# Changing a nanobody at its interface with a Bradyrhizobium protein

Our target was a nuclear transport factor 2 family protein from an unclassified Bradyrhizobium.

Here is its sequence: MTVMTMPATAIPNYQDVARRYADASNAHDVGAIMAMHSDDTNYHLHGEVEIHRGRKAVTDKFTTQLKQVPDIHFALKSLHGGSDHFVFEAVITYTRNGEKSRFDGIDLITIRDGLVVSKNSYMVKAE

And here is the starting nanobody, numbered sequentially along the chain: DVQLVESGGGLVQPGGSLRLSCAASESFVGSVAMAWYRQGPGEQRELVAVILIFDTTNYADSVKGRFTISRDNAKNMVYLLMSNLRPEDTAVYYCNRQGYGPWGQGTQVTVSS

Every structure and binding change you will hear about was predicted by computation, not observed in an experiment.

## I53M

We began with I53M, and predicted binding stayed about level. The binder's Ile53, in CDR2, rested against the target's Leu45, Gly47, Glu48 and Met123, with a backbone hydrogen bond to Glu48. Methionine kept everything except the Met123 contact, so a flexible hydrophobic side chain apparently served about as well. The starting design remained the running best.

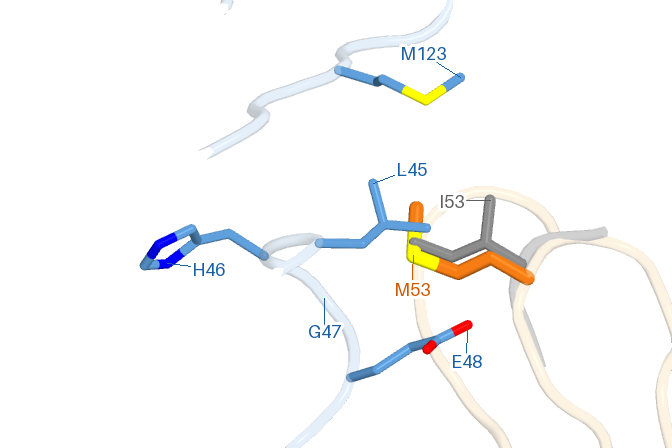
I53M near the target's Leu45, Gly47, Glu48 and Met123, with the old side chain gray, the new one orange and target residues blue. Here and below, any dashes link polar atoms that lie close in one sampled model; the discussion ignores those that don't recur across predictions.

## L52Y

The computed verdict on L52Y was greatly reduced binding. Next door in CDR2, the binder's Leu52 had leaned on the target's Glu48. With tyrosine, no reliable bound arrangement emerged. Perhaps the rigid ring was hard to accommodate, but we had no contacts to confirm that. We kept leucine.

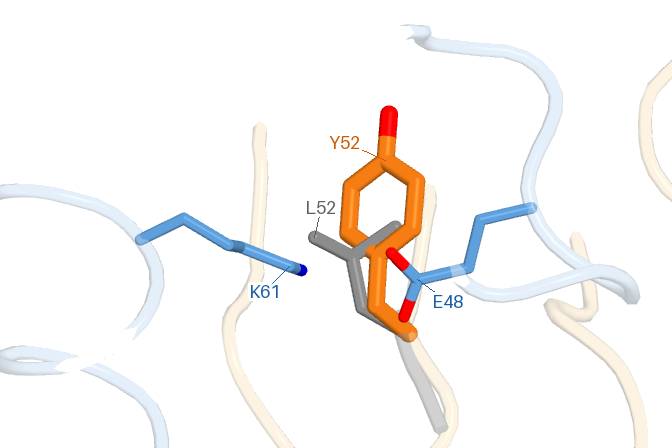
L52Y laid onto the earlier design's pose, with the target's Glu48 and Lys61.

## S31G

For S31G, predicted affinity was similar to that of the running best. The binder's Ser31, in CDR1, lay against the target's Phe103, whereas glycine only grazed Phe103, His46 and Gly47. The serine side chain seemed to contribute little, but with no gain from removing it, it stayed.

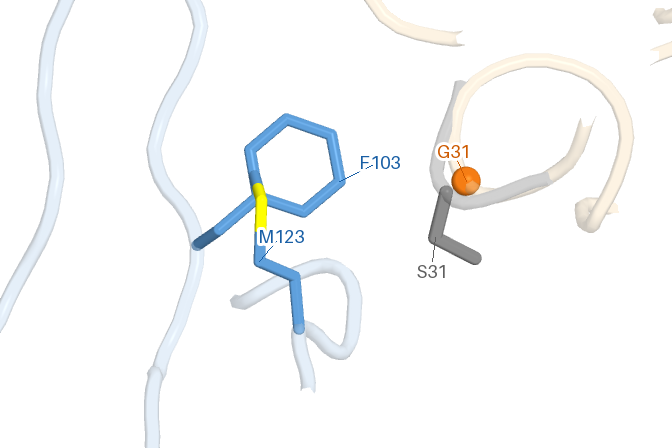
S31G beside the target's Phe103 and Met123.

## D55T

Putting D55T into the binder sharply weakened modelled binding. Asp55, in CDR2, had sat against the target's Arg96 and formed a salt bridge with it. The threonine design could not be placed with confidence. A short, neutral side chain presumably gave up that attraction without offering anything in exchange, and the change was dropped.

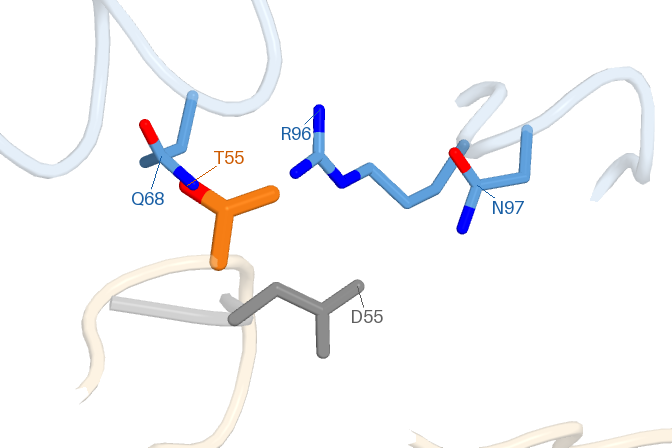
D55T superimposed on the earlier design's pose, near the target's Gln68, Arg96 and Asn97.

## T56V

Given T56V, predicted binding fell steeply. The binder's Thr56, also in CDR2, only brushed the target's helical residues Thr64 and Gln68, yet valine left the binding position uncertain. Those faint contacts did not explain the loss. Valine is nearly the same shape, so threonine's hydroxyl may have mattered for solvation or loop structure. Threonine stayed.

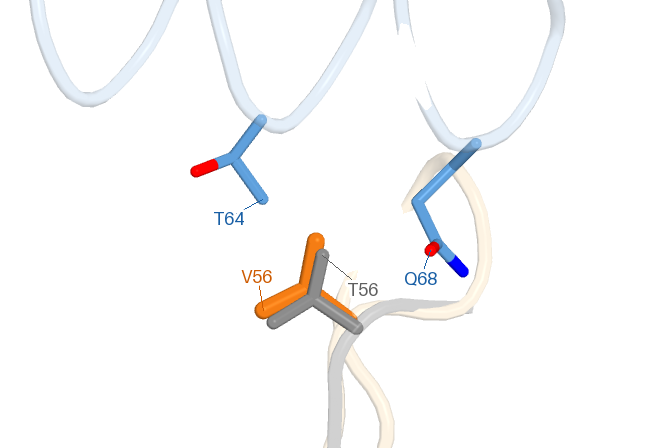
T56V overlaid on the earlier design's pose, with the target's Thr64 and Gln68.

## A33T

On A33T, the prediction was much poorer binding. The binder's Ala33, in CDR1, touched the target's Glu48 and was hydrogen bonded, backbone to backbone, with Gly47. Threonine yielded no dependable complex. Where two main chains came that close, there was probably little room for a branched side chain, and we did not keep it.

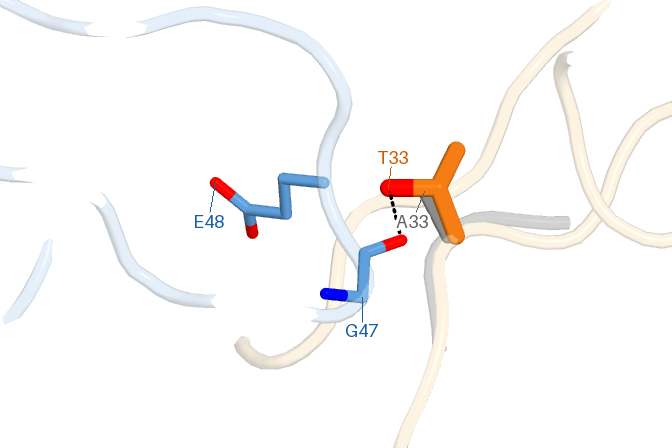
A33T next to the target's Gly47 and Glu48.

## A33S

With A33S, expected affinity was lower than for the running best. Serine preserved alanine's contacts and added a hydrogen bond to the backbone of the target's Gly47, while the binder's Phe54 gained a backbone hydrogen bond to the target's Arg96. So the contacts did not account for the decline. Burying a hydroxyl may have cost more than those bonds repaid, which would fit threonine too. Alanine remained.

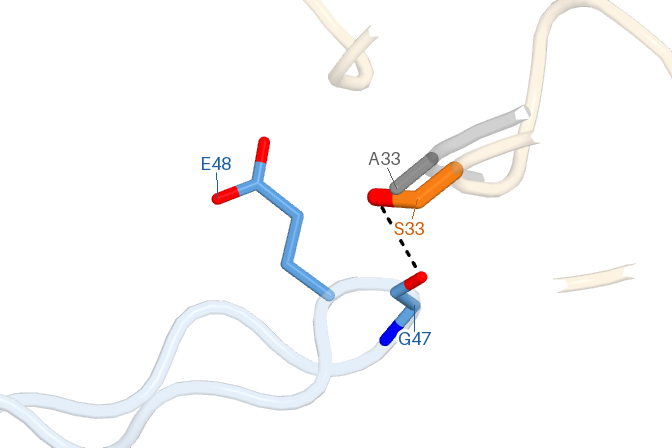
A33S with the target's Gly47 and Glu48.

## L52I

The change L52I greatly weakened binding in the model. Where the binder's leucine had met the target's Glu48, its isomer gave no trustworthy placement. Size and hydrophobicity were essentially unchanged, so branching close to the backbone was a plausible culprit. We stayed with the starting design.

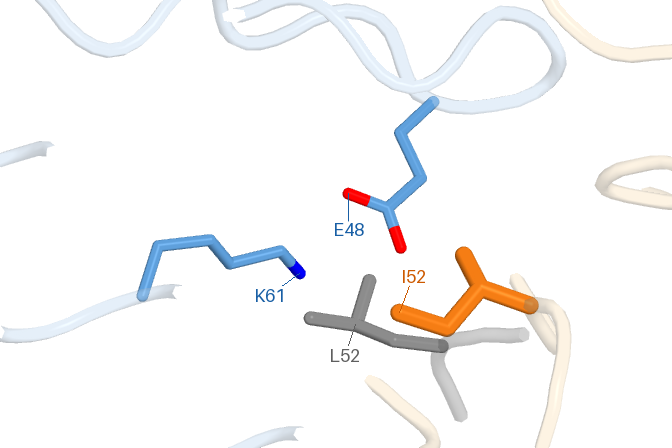
L52I near the target's Glu48 and Lys61.

## L52K

Predicted binding rose with L52K. Like leucine, the binder's new lysine lay against the target's Glu48, but it also formed a salt bridge with Glu50. That made chemical sense beside an acidic loop: a slender, flexible chain could preserve the packing and deliver a positive charge, which neither tyrosine nor isoleucine offered. This design became the running best, and we carried Lys52 forward.

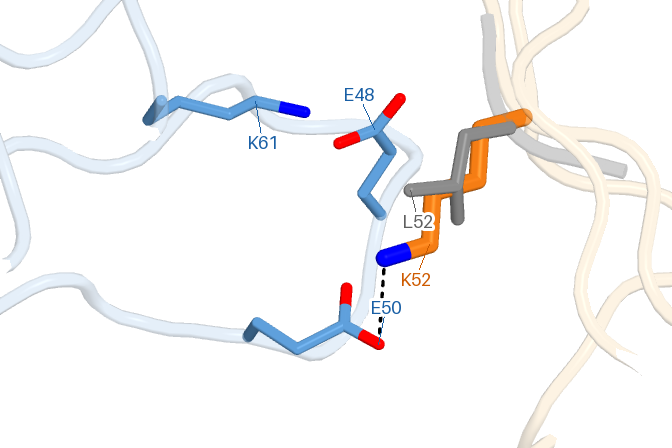
L52K among the target's Glu48, Glu50 and Lys61.

## I53P

For I53P, the computed result was a large loss of binding. Isoleucine had given the binder hydrophobic contacts with the target's Leu45 and Met123, plus that backbone hydrogen bond to Glu48. Proline produced no credible bound structure. It lacks an amide hydrogen and restricts the backbone, so it may have disrupted the bond or the shape of CDR2. It was discarded.

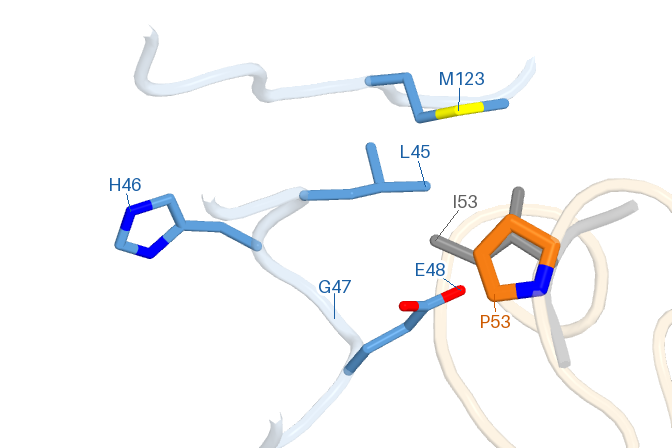
I53P near the target's Leu45, Gly47, Glu48 and Met123.

## I53V

The I53V design had lower predicted affinity than the running best. The binder's valine still reached the target's Leu45, Glu48 and Met123 and kept the backbone hydrogen bond, but it lost touch with Gly47. Remember that methionine had kept Gly47 and held level. Together, these suggested that the site needed a side chain long enough to fill it, and Ile53 stayed.

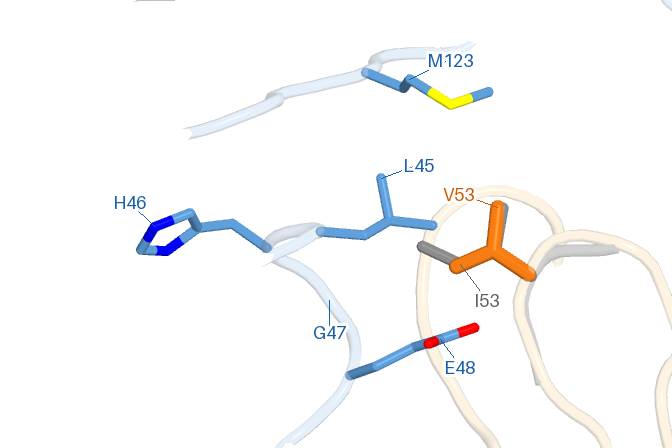
I53V with the target's Leu45, Gly47, Glu48 and Met123.

## K52R

Introducing K52R weakened the binder's expected hold on the target. Arginine retained lysine's contact with the target's Glu48 and its salt bridge with Glu50, while its charge came close to the target's Lys61. Repulsion may have contributed, or the broad guanidinium group may simply have fitted less well. Positive charge alone was apparently not enough, so we kept lysine.

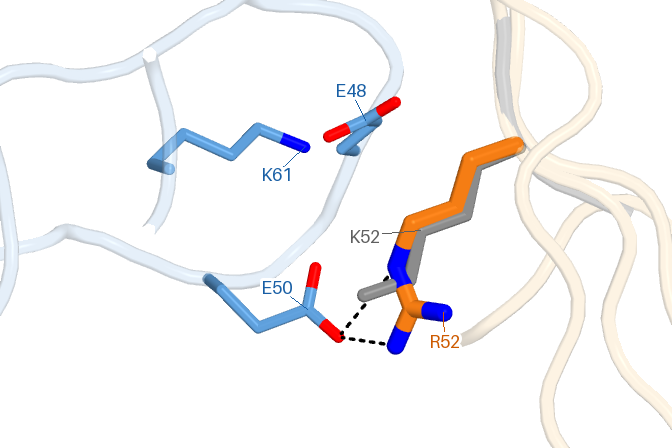
K52R amid the target's Glu48, Glu50 and Lys61.

## D55Y

With D55Y, modelled binding climbed substantially. In the running best, the binder's Asp55 had its salt bridge with the target's Arg96 and a backbone hydrogen bond to Gln68. Tyrosine gave up both, but spread across the target's Gln68, Val69, Tyr94 and Arg96 and hydrogen bonded to Tyr94. The binder's framework residue Asn73 also gained hydrogen bonds to the target's Tyr94 and Ser101.

The likely lesson was that a broad ring with a polar tip could more than repay a lost salt bridge, as little threonine could not. This design, with Lys52 and Tyr55, became the running best.

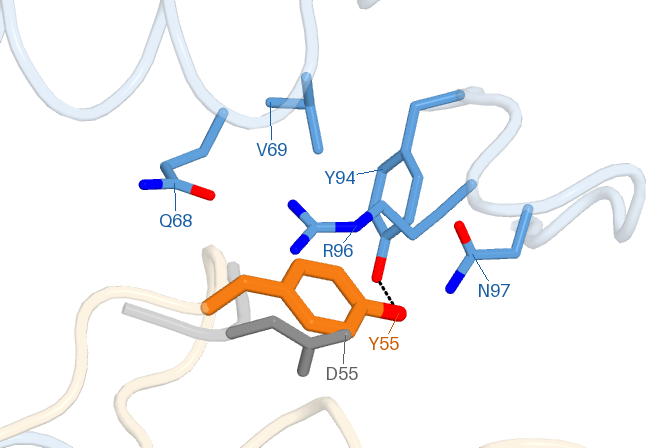
D55Y beside the target's Gln68, Val69, Tyr94 and Arg96.

## Y55S

The model's verdict on Y55S was much weaker binding. The binder's serine touched the target's Arg96 and hydrogen bonded to it, but tyrosine's contacts with Gln68, Val69 and Tyr94 were gone. So was the bond from the binder's Asn73 to the target's Tyr94. A hydroxyl without the ring seemed unable to span this patch, and tyrosine stayed.

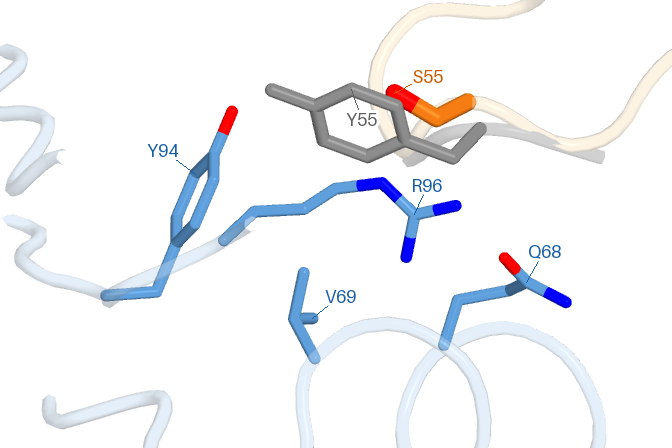
Y55S near the target's Gln68, Val69, Tyr94 and Arg96.

## Y55E

For Y55E, computed affinity was far below that of the running best. Of tyrosine's partners on the target, glutamate kept only Arg96, and despite its negative charge it formed no salt bridge there. The binder's Asn73 again lost its bond to the target's Tyr94. An acid appeared to be no substitute for aromatic packing, so we set it aside.

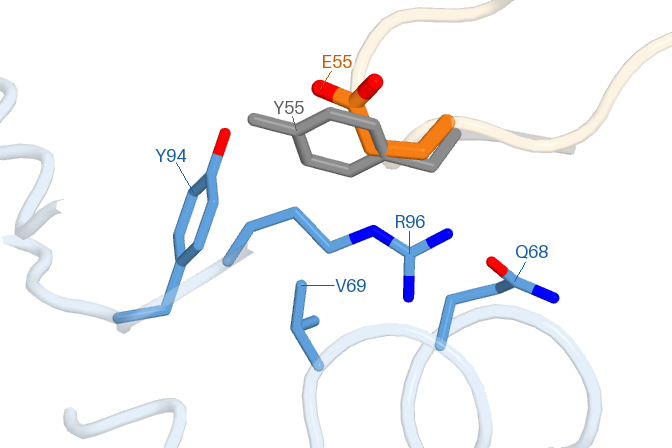
Y55E with the target's Gln68, Val69, Tyr94 and Arg96.

## Y55K

Making Y55K in the binder severely weakened predicted binding. Tyrosine had covered the target's Gln68, Val69, Tyr94 and Arg96, whereas lysine left the complex poorly defined. It removed the ring and would have brought a positive charge near the target's Arg96, and either could have hurt. We kept Tyr55.

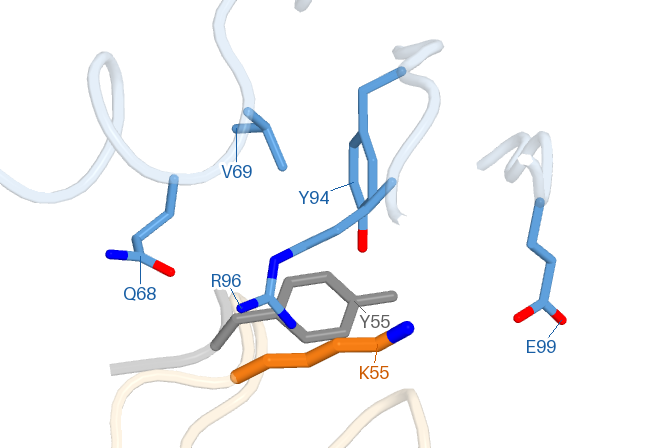
Y55K near the target's Gln68, Val69, Tyr94, Arg96 and Glu99.

## The overall best design

That left L52K+D55Y as the best design, with a confidently modelled interface and far stronger predicted binding than the start.

Here is its sequence: DVQLVESGGGLVQPGGSLRLSCAASESFVGSVAMAWYRQGPGEQRELVAVIKIFYTTNYADSVKGRFTISRDNAKNMVYLLMSNLRPEDTAVYYCNRQGYGPWGQGTQVTVSS

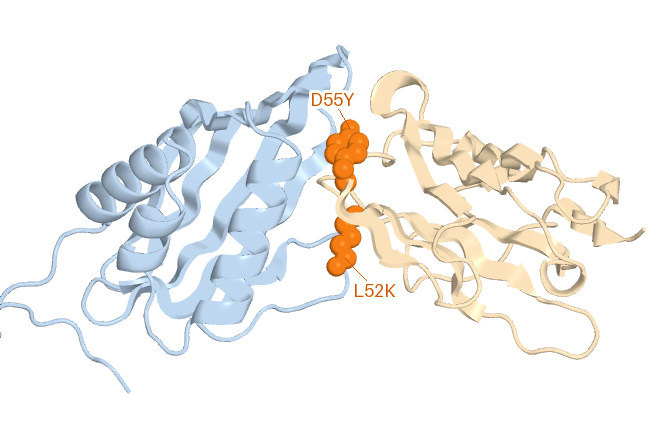
The whole final complex, with the target pale blue, the binder pale orange and the side chains changed by L52K+D55Y as orange spheres.

## What this target wanted from a binder

So what did the predictions favor? CDR2 carried the core of the interface. At binder position 52, they favored lysine, paired with the target's Glu50. In the final model it too lay near the target's Lys61, so that proximity alone could not explain arginine's poorer showing. Position 53 wanted a sizeable hydrophobic side chain, isoleucine or methionine, against the target's Leu45 and Gly47. Position 55 did best with tyrosine, covering the target's Gln68, Val69, Tyr94 and Arg96. Between them, the binder's Phe54 nestled among the target's Leu45, Gln65, Val69, Ile72, Tyr94 and Met123, though it was never varied.

Around that core, the predictions favored small, nonpolar alanine at binder position 33, where the backbones met, and threonine at 56, while 31 tolerated glycine. Untested support came from the binder's Gln98 in CDR3, touching the target's Val49, and from framework residues Arg71, Asn73 and Asn76, whose hydrogen bonds together reached the target's Tyr94, Ser101 and Lys125.

As for what to avoid in the binder, the predictions went against serine or threonine at 33; tyrosine, isoleucine or arginine in place of lysine at 52; proline or valine at 53; small or charged replacements for tyrosine at 55; and valine at 56.